Interviewer: The target is a DUF1801 domain-containing protein from Alphaproteobacteria.

Target sequence: MGHDMDETAKAEITERILKTVADLSPKATFRSMYGGTVIEMRAADPKTRVVGVFAYTKYVSVEFTKGIILDDPHKVLEGAGKVRRHIKLHSLNDIVTKDCLTLLKQALKSPV

Starting minibinder: GVFSEPPDKDLTPAELKELKNAQFKYVREEVRDKVSKEKYEDILEVLKKLHKAMEKDLAKGGKVPAADVYSKFYDYKPPPQ

Backbone model:
């Protein structure tokens, strides 16, 4: 995927991800941080930041604070961080092909 | 260094600026010629947006934990040789 995504497409992907998070964890809070949205499992508690959603020019990134503990059977997680990993979504279809729901379920259940 | 364990603290504006300069220098000097142009531009965009947002947060009286700056940089940088 070498093409820039338009802002409408990125907004649709972002909205779908945040809706999924809200459905899976109704008590989680969303914070505007670092140019994106960060999910806190306890409001205003930085230790509970488990997921972030960031729109870039070519994709929407879903970042997992403790990505190395997630079961990733399809090997879709990217990143060279100590524990942090991410997936890159170039379309709505990538929510399925990058296993996003499965990863979100695990991340939102992780102990914080 | 830019790969040091982050201190367990929030960064002052001066510390964030110093880290910004170090991270961009590393990307320019150690990464640019070792990855594709597309990968370099990707890393640079992530880093630019990160620092722009953190500088804005500090200007509004917010807090910027050192760990957040280091971990996001680590995640998107190329792997070590």
């Amino acid at each position: 995927m070498g093409h820039d995504m338009d802002e409408t497409a990125k907004a649709e992907i972002t909205e779908r991800i945040l809706k999924t998070v809200a459905d899976l964890s109704p008590k989680a809070t969303f914070r505007s941080m670092y140019g994106g949205t960060v999910i806190e499992m306890r409001a205003a508690d930085p230790k509970t930041r488990v997921v972030g959603v960031f729109a870039y020019t070519k994709y929407v990134s879903v970042e997992f604070t403790k990505g190395i503990i997630l079961d990733d059977p399809h090997k879709v997680l990217e990143g060279a961080g100590k524990v942090r990993r991410h997936i890159k979504l170039h379309s709505l279809n990538d929510i399925v092909t990058k296993d996003c729901l499965t990863l979100l379920k695990q991340a939102l259940k992780s102990p914080v | 260094g830019v790969f040091s364990e982050p201190p367990d603290k929030d960064l002052t504006p001066a510390e964030l600026k110093e880290l910004k300069n170090a991270q961009f220098k590393y990307v320019r000097e150690e990464v640019r010629d070792k990855v594709s142009k597309e990968k370099y531009e990707d890393i640079l965009e992530v880093l630019k947006k990160l620092h722009k947002a953190m500088e804005k947060d500090l200007a509004k009286g917010g807090k910027v934990p050192a760990a957040d700056v280091y971990s996001k940089f680590y995640d998107y940088k190329p792997p070590p040789q």

Designer: Every structure and outcome here reflects a computational prediction, not a laboratory measurement.

Interviewer: What consequence does K63N have for binding?

Designer: Essentially none is predicted, so the starting design remains the incumbent. The binder's Lys63, in a loop, only grazes target Tyr34, and asparagine makes no lasting contact. There seems to be little to lose here.

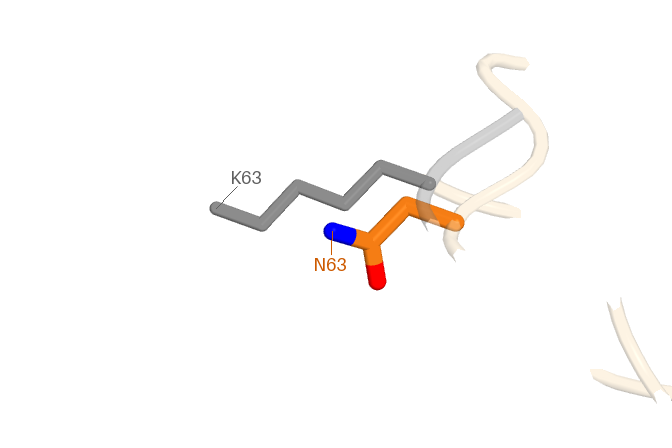
K63N, with the old side chain gray and the new one orange; target residues, otherwise blue, are too distant to be drawn. Only one of the repeated predictions is pictured each time, with dashes for its possible hydrogen bonds; some don't hold up in repeat predictions, and the text doesn't count them.

Interviewer: Would D42H be a gain or a loss?

Designer: A large predicted loss. Asp42, on the binder's second helix, packs against and hydrogen-bonds to target Tyr59 and forms a salt bridge with target Lys88. Histidine is bulkier and lacks the negative charge, which may be why the variant has no reliable placement.

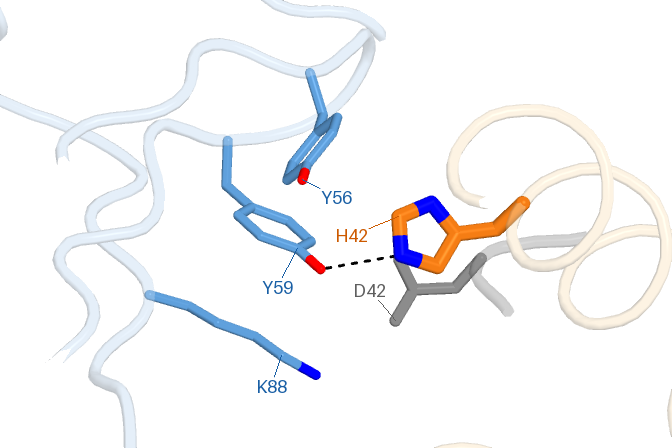
D42H beside target Tyr56, Tyr59 and Lys88.

Interviewer: I need a binder at least as good as the incumbent. Does Y74Q clear that bar?

Designer: Yes, it is predicted to surpass it by far, and becomes the incumbent. Tyr74, on the binder's third helix, only brushes target Ala80 and Gly81. With glutamine, the binder's backbone hydrogen-bonds to that of Gly81. The side chain's role is presumably indirect, perhaps letting the main chains settle together.

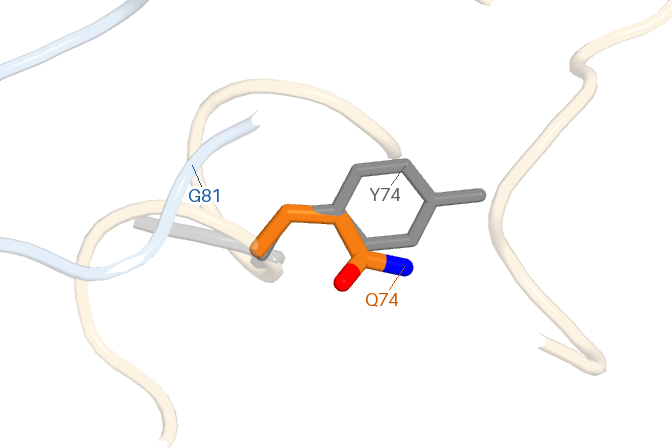
Y74Q with target Gly81.

Interviewer: Estimate whether D75Q improves, impairs or maintains binding.

Designer: It likely impairs it severely, with no dependable complex predicted. Asp75, on the binder's third helix, makes a backbone hydrogen bond with target Ala80, lies against target Arg84, Arg85 and His86, and hydrogen-bonds to that histidine. A short acid plausibly suits this basic patch better than a longer, neutral amide.

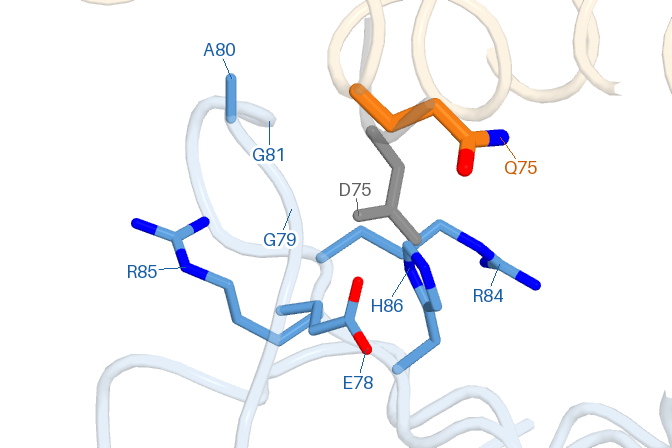
D75Q laid onto the earlier pose, near target Ala80, Arg84, Arg85 and His86.

Interviewer: In the model, does A53G/D75N tighten or loosen the complex?

Designer: It loosens it greatly, leaving the binder's position uncertain. Glycine removes the second-helix methyl group that rests on target Tyr34, while asparagine keeps the shape of binder Asp75 without its charge. This variant alone cannot apportion the blame.

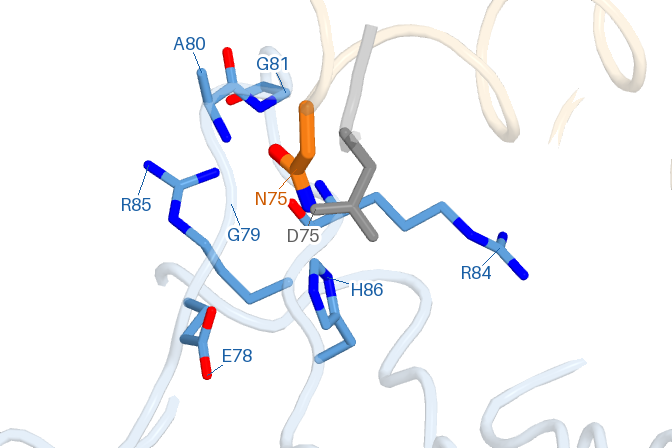
D75N laid onto the earlier pose, near target Ala80, Arg84 and His86.

Interviewer: What does D42M do to binding?

Designer: Predicted binding becomes much weaker, with no trustworthy arrangement. Methionine could offer packing, but cannot replace the aspartate's salt bridge to target Lys88 and is a poor hydrogen-bond partner for target Tyr59. Together with histidine, it suggests the carboxylate matters.

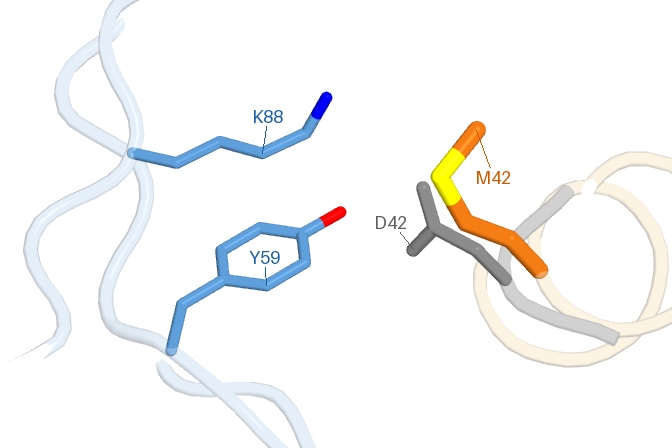
D42M with target Tyr59 and Lys88.

Interviewer: Would K49F be a gain or a loss?

Designer: A heavy loss in the prediction. Lys49, on the binder's second helix, lies against target Tyr56, whereas the phenylalanine variant cannot be placed with confidence. A rigid ring may not fit where a flexible, polar-tipped chain does.

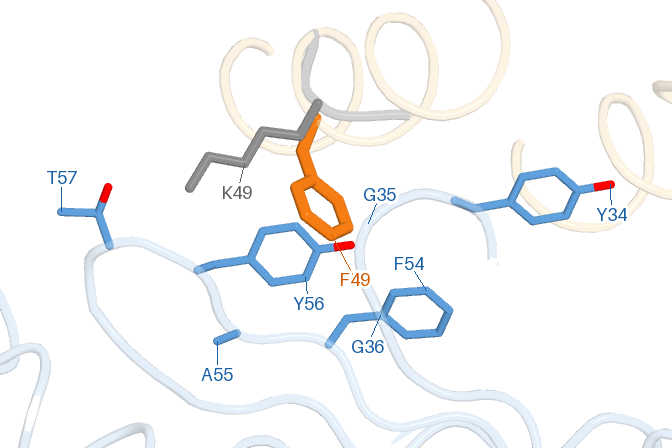
K49F laid onto the earlier pose, near target Tyr34, Tyr56 and Thr57.

Interviewer: Does P78I at least match the incumbent?

Designer: No, its predicted binding falls short. The binder's loop residue Pro78 only skims target Ala80, and isoleucine holds no steady contact. Nearby, binder Gln74 loses its backbone bond to target Gly81, and binder Asp75 and Pro79 lose packing against target His86 and Ala80, respectively. Proline's rigidity may keep these neighbours aligned.

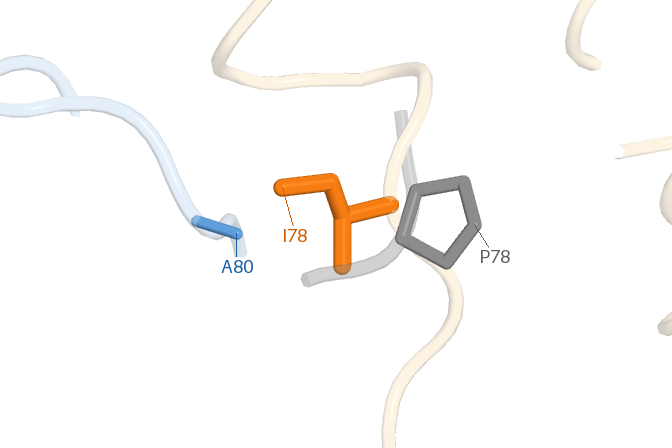
P78I with target Ala80.

Interviewer: Do you expect D68E to improve, impair or maintain binding?

Designer: I expect it to impair binding. Asp68, on the binder's third helix, packs against and hydrogen-bonds to target Tyr34. The longer glutamate keeps the packing but trades the hydrogen bond for a salt bridge with target Arg49. Binder Leu50 and Asp75 also lose packing against target Tyr34 and His86, respectively, and the new bridge apparently cannot compensate.

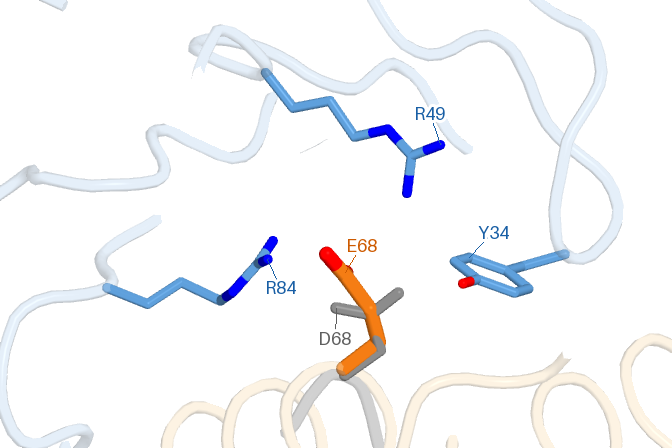
D68E among target Tyr34, Arg49 and Arg84.

Interviewer: Does A53G alone tighten or loosen the modelled complex?

Designer: It tightens it, and joins Y74Q in the incumbent. Where alanine packs against target Tyr34, glycine just grazes Tyr34 and Gly35. Binder Asp57 now rests on that tyrosine and hydrogen-bonds to its backbone, perhaps because there is more room. That seems to outweigh the costs: binder Leu50 loses packing against target Tyr34, binder Glu45 loses its contacts with target Tyr56 and the Thr57 backbone, and binder Lys49 nears the like-charged target Lys10. The result also implicates D75N in the earlier pair.

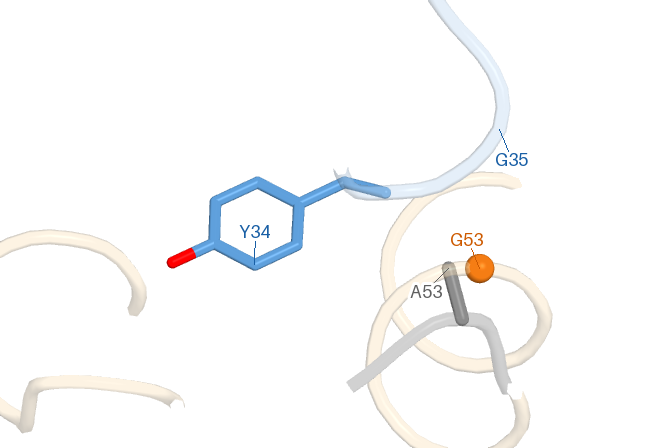
A53G beside target Tyr34 and Gly35.

Interviewer: What consequence does Q74V have?

Designer: Computed binding becomes far weaker, without a reliable pose. In this incumbent, binder Gln74 only lightly touches target Ala80, Gly81 and Lys82, so the contacts don't explain the drop. Valine's branching near the backbone might disturb the helix.

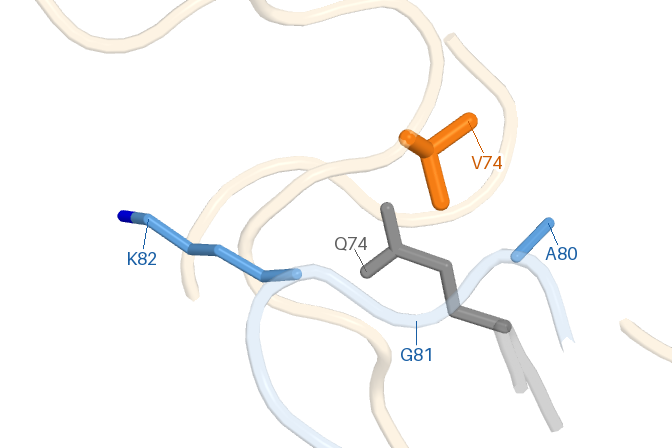
Q74V laid onto the earlier pose, near target Ala80, Gly81 and Lys82.

Interviewer: Is D57V a gain or a loss?

Designer: A large predicted loss, with no convincing placement. Asp57, on the binder's second helix, packs against target Tyr34 and hydrogen-bonds to its backbone. Valine's side chain cannot hydrogen-bond, which suggests that polar contact is important.

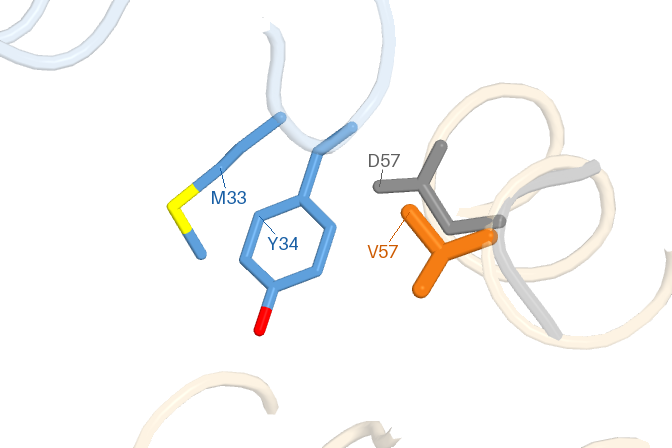
D57V laid onto the earlier pose, near target Met33 and Tyr34.

Interviewer: Does D75S clear the incumbent's bar?

Designer: No, it is predicted to fall far short. The binder adopts a different pose, with Ser75 making a backbone hydrogen bond to target Tyr34 and packing against target Gly35. Serine probably cannot hold the site by target Arg84, Arg85 and His86 as aspartate does.

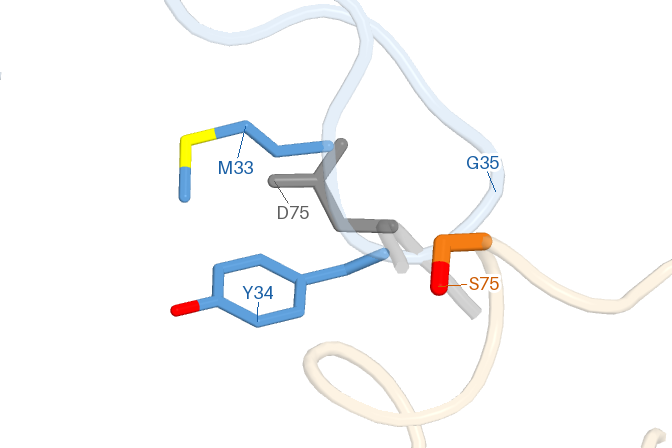
D75S with the old binder laid onto the new pose, near target Met33, Tyr34 and Gly35.

Interviewer: What is your estimate for M54V/D75R?

Designer: It likely impairs binding badly, and the predicted pose is unreliable. Valine shortens the binder's second-helix Met54, which rests on target Tyr34, while Arg75 would bring positive charge toward the target's arginines. The other substitutions at 75 make arginine a suspect, but valine's effect is not isolated.

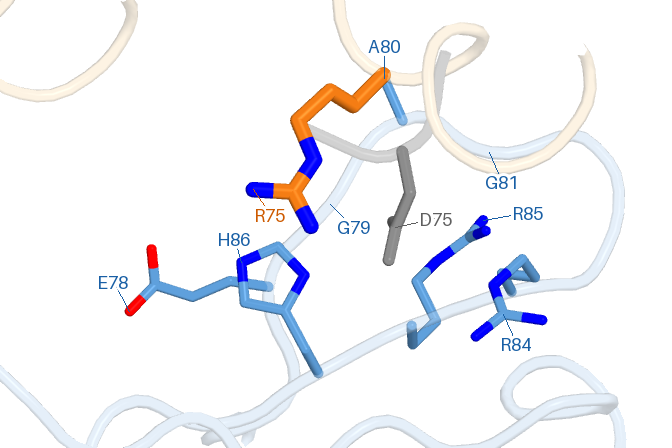
D75R laid onto the earlier pose, near target Arg84, Arg85 and His86.

Interviewer: In the model, does K49N tighten or loosen the complex?

Designer: It loosens it. Asparagine still packs against target Tyr56 and removes the like-charge pairing with target Lys10, while binder Asp68 gains a salt bridge to target Arg49. These changes look favorable, so the contacts leave the decline unexplained.

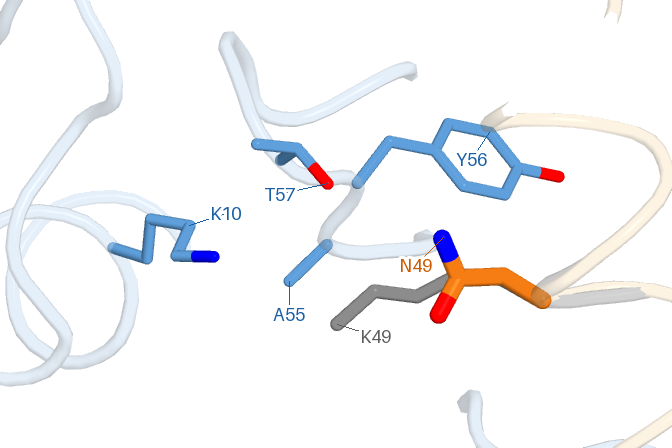
K49N with target Lys10, Ala55, Tyr56 and Thr57.

Interviewer: What consequence does E45D/K77V have for binding?

Designer: Predicted binding becomes stronger, and both substitutions are kept. On the binder's second helix, Asp45 retains glutamate's packing and hydrogen bond with target Thr57 and adds a bond to its backbone. The binder's loop position 77 merely brushes target Ala80 either way. Binder Lys49 now hydrogen-bonds to target Thr57 and is clear of target Lys10, and binder Gln74 regains its backbone bond with target Gly81, though binder Pro79 loses packing against target Ala80. The shorter acid may fit better, but neither substitution can be credited alone.

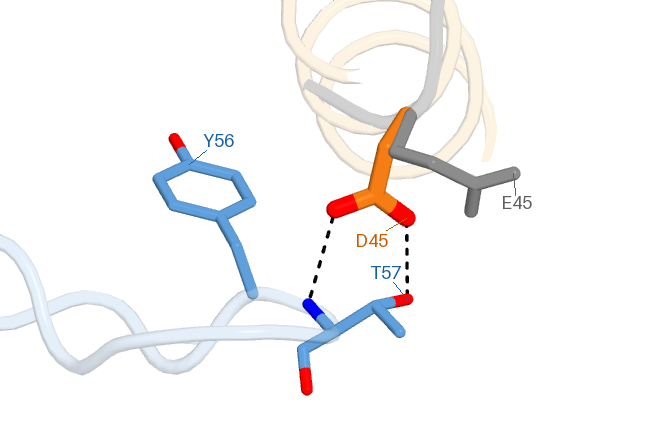
E45D beside target Tyr56 and Thr57.

Interviewer: Which design is best overall?

Designer: The one carrying E45D/A53G/Y74Q/K77V, predicted to bind far better than the start, with a confidently modelled interface.

Its sequence: GVFSEPPDKDLTPAELKELKNAQFKYVREEVRDKVSKEKYEDILDVLKKLHKGMEKDLAKGGKVPAADVYSKFQDYVPPPQ

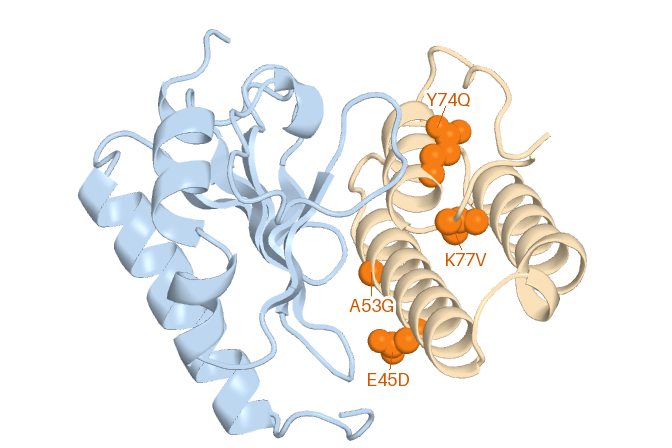
The final complex, with the target pale blue, the binder pale orange and side chains that differ from the start as orange spheres.

Interviewer: What does this target want from a binder?

Designer: The predictions favor short acids on the binder: Asp75 against target Arg84, Arg85 and His86, Asp42 at target Tyr59 and Lys88, and Asp57 and Asp68 around target Tyr34. They also favor a tiny residue at binder position 53, glutamine at 74, lysine at 49 and proline at 78. Binder Asp45, facing target Thr57, is supported only together with Val77. Binder Lys72 and Tyr76 engage target Glu63, though no variant tests them.

They disfavor removing the charge at binder positions 42, 57 or 75, lengthening the acid at 68, and placing hydrophobic residues such as phenylalanine at 49 or valine at 74.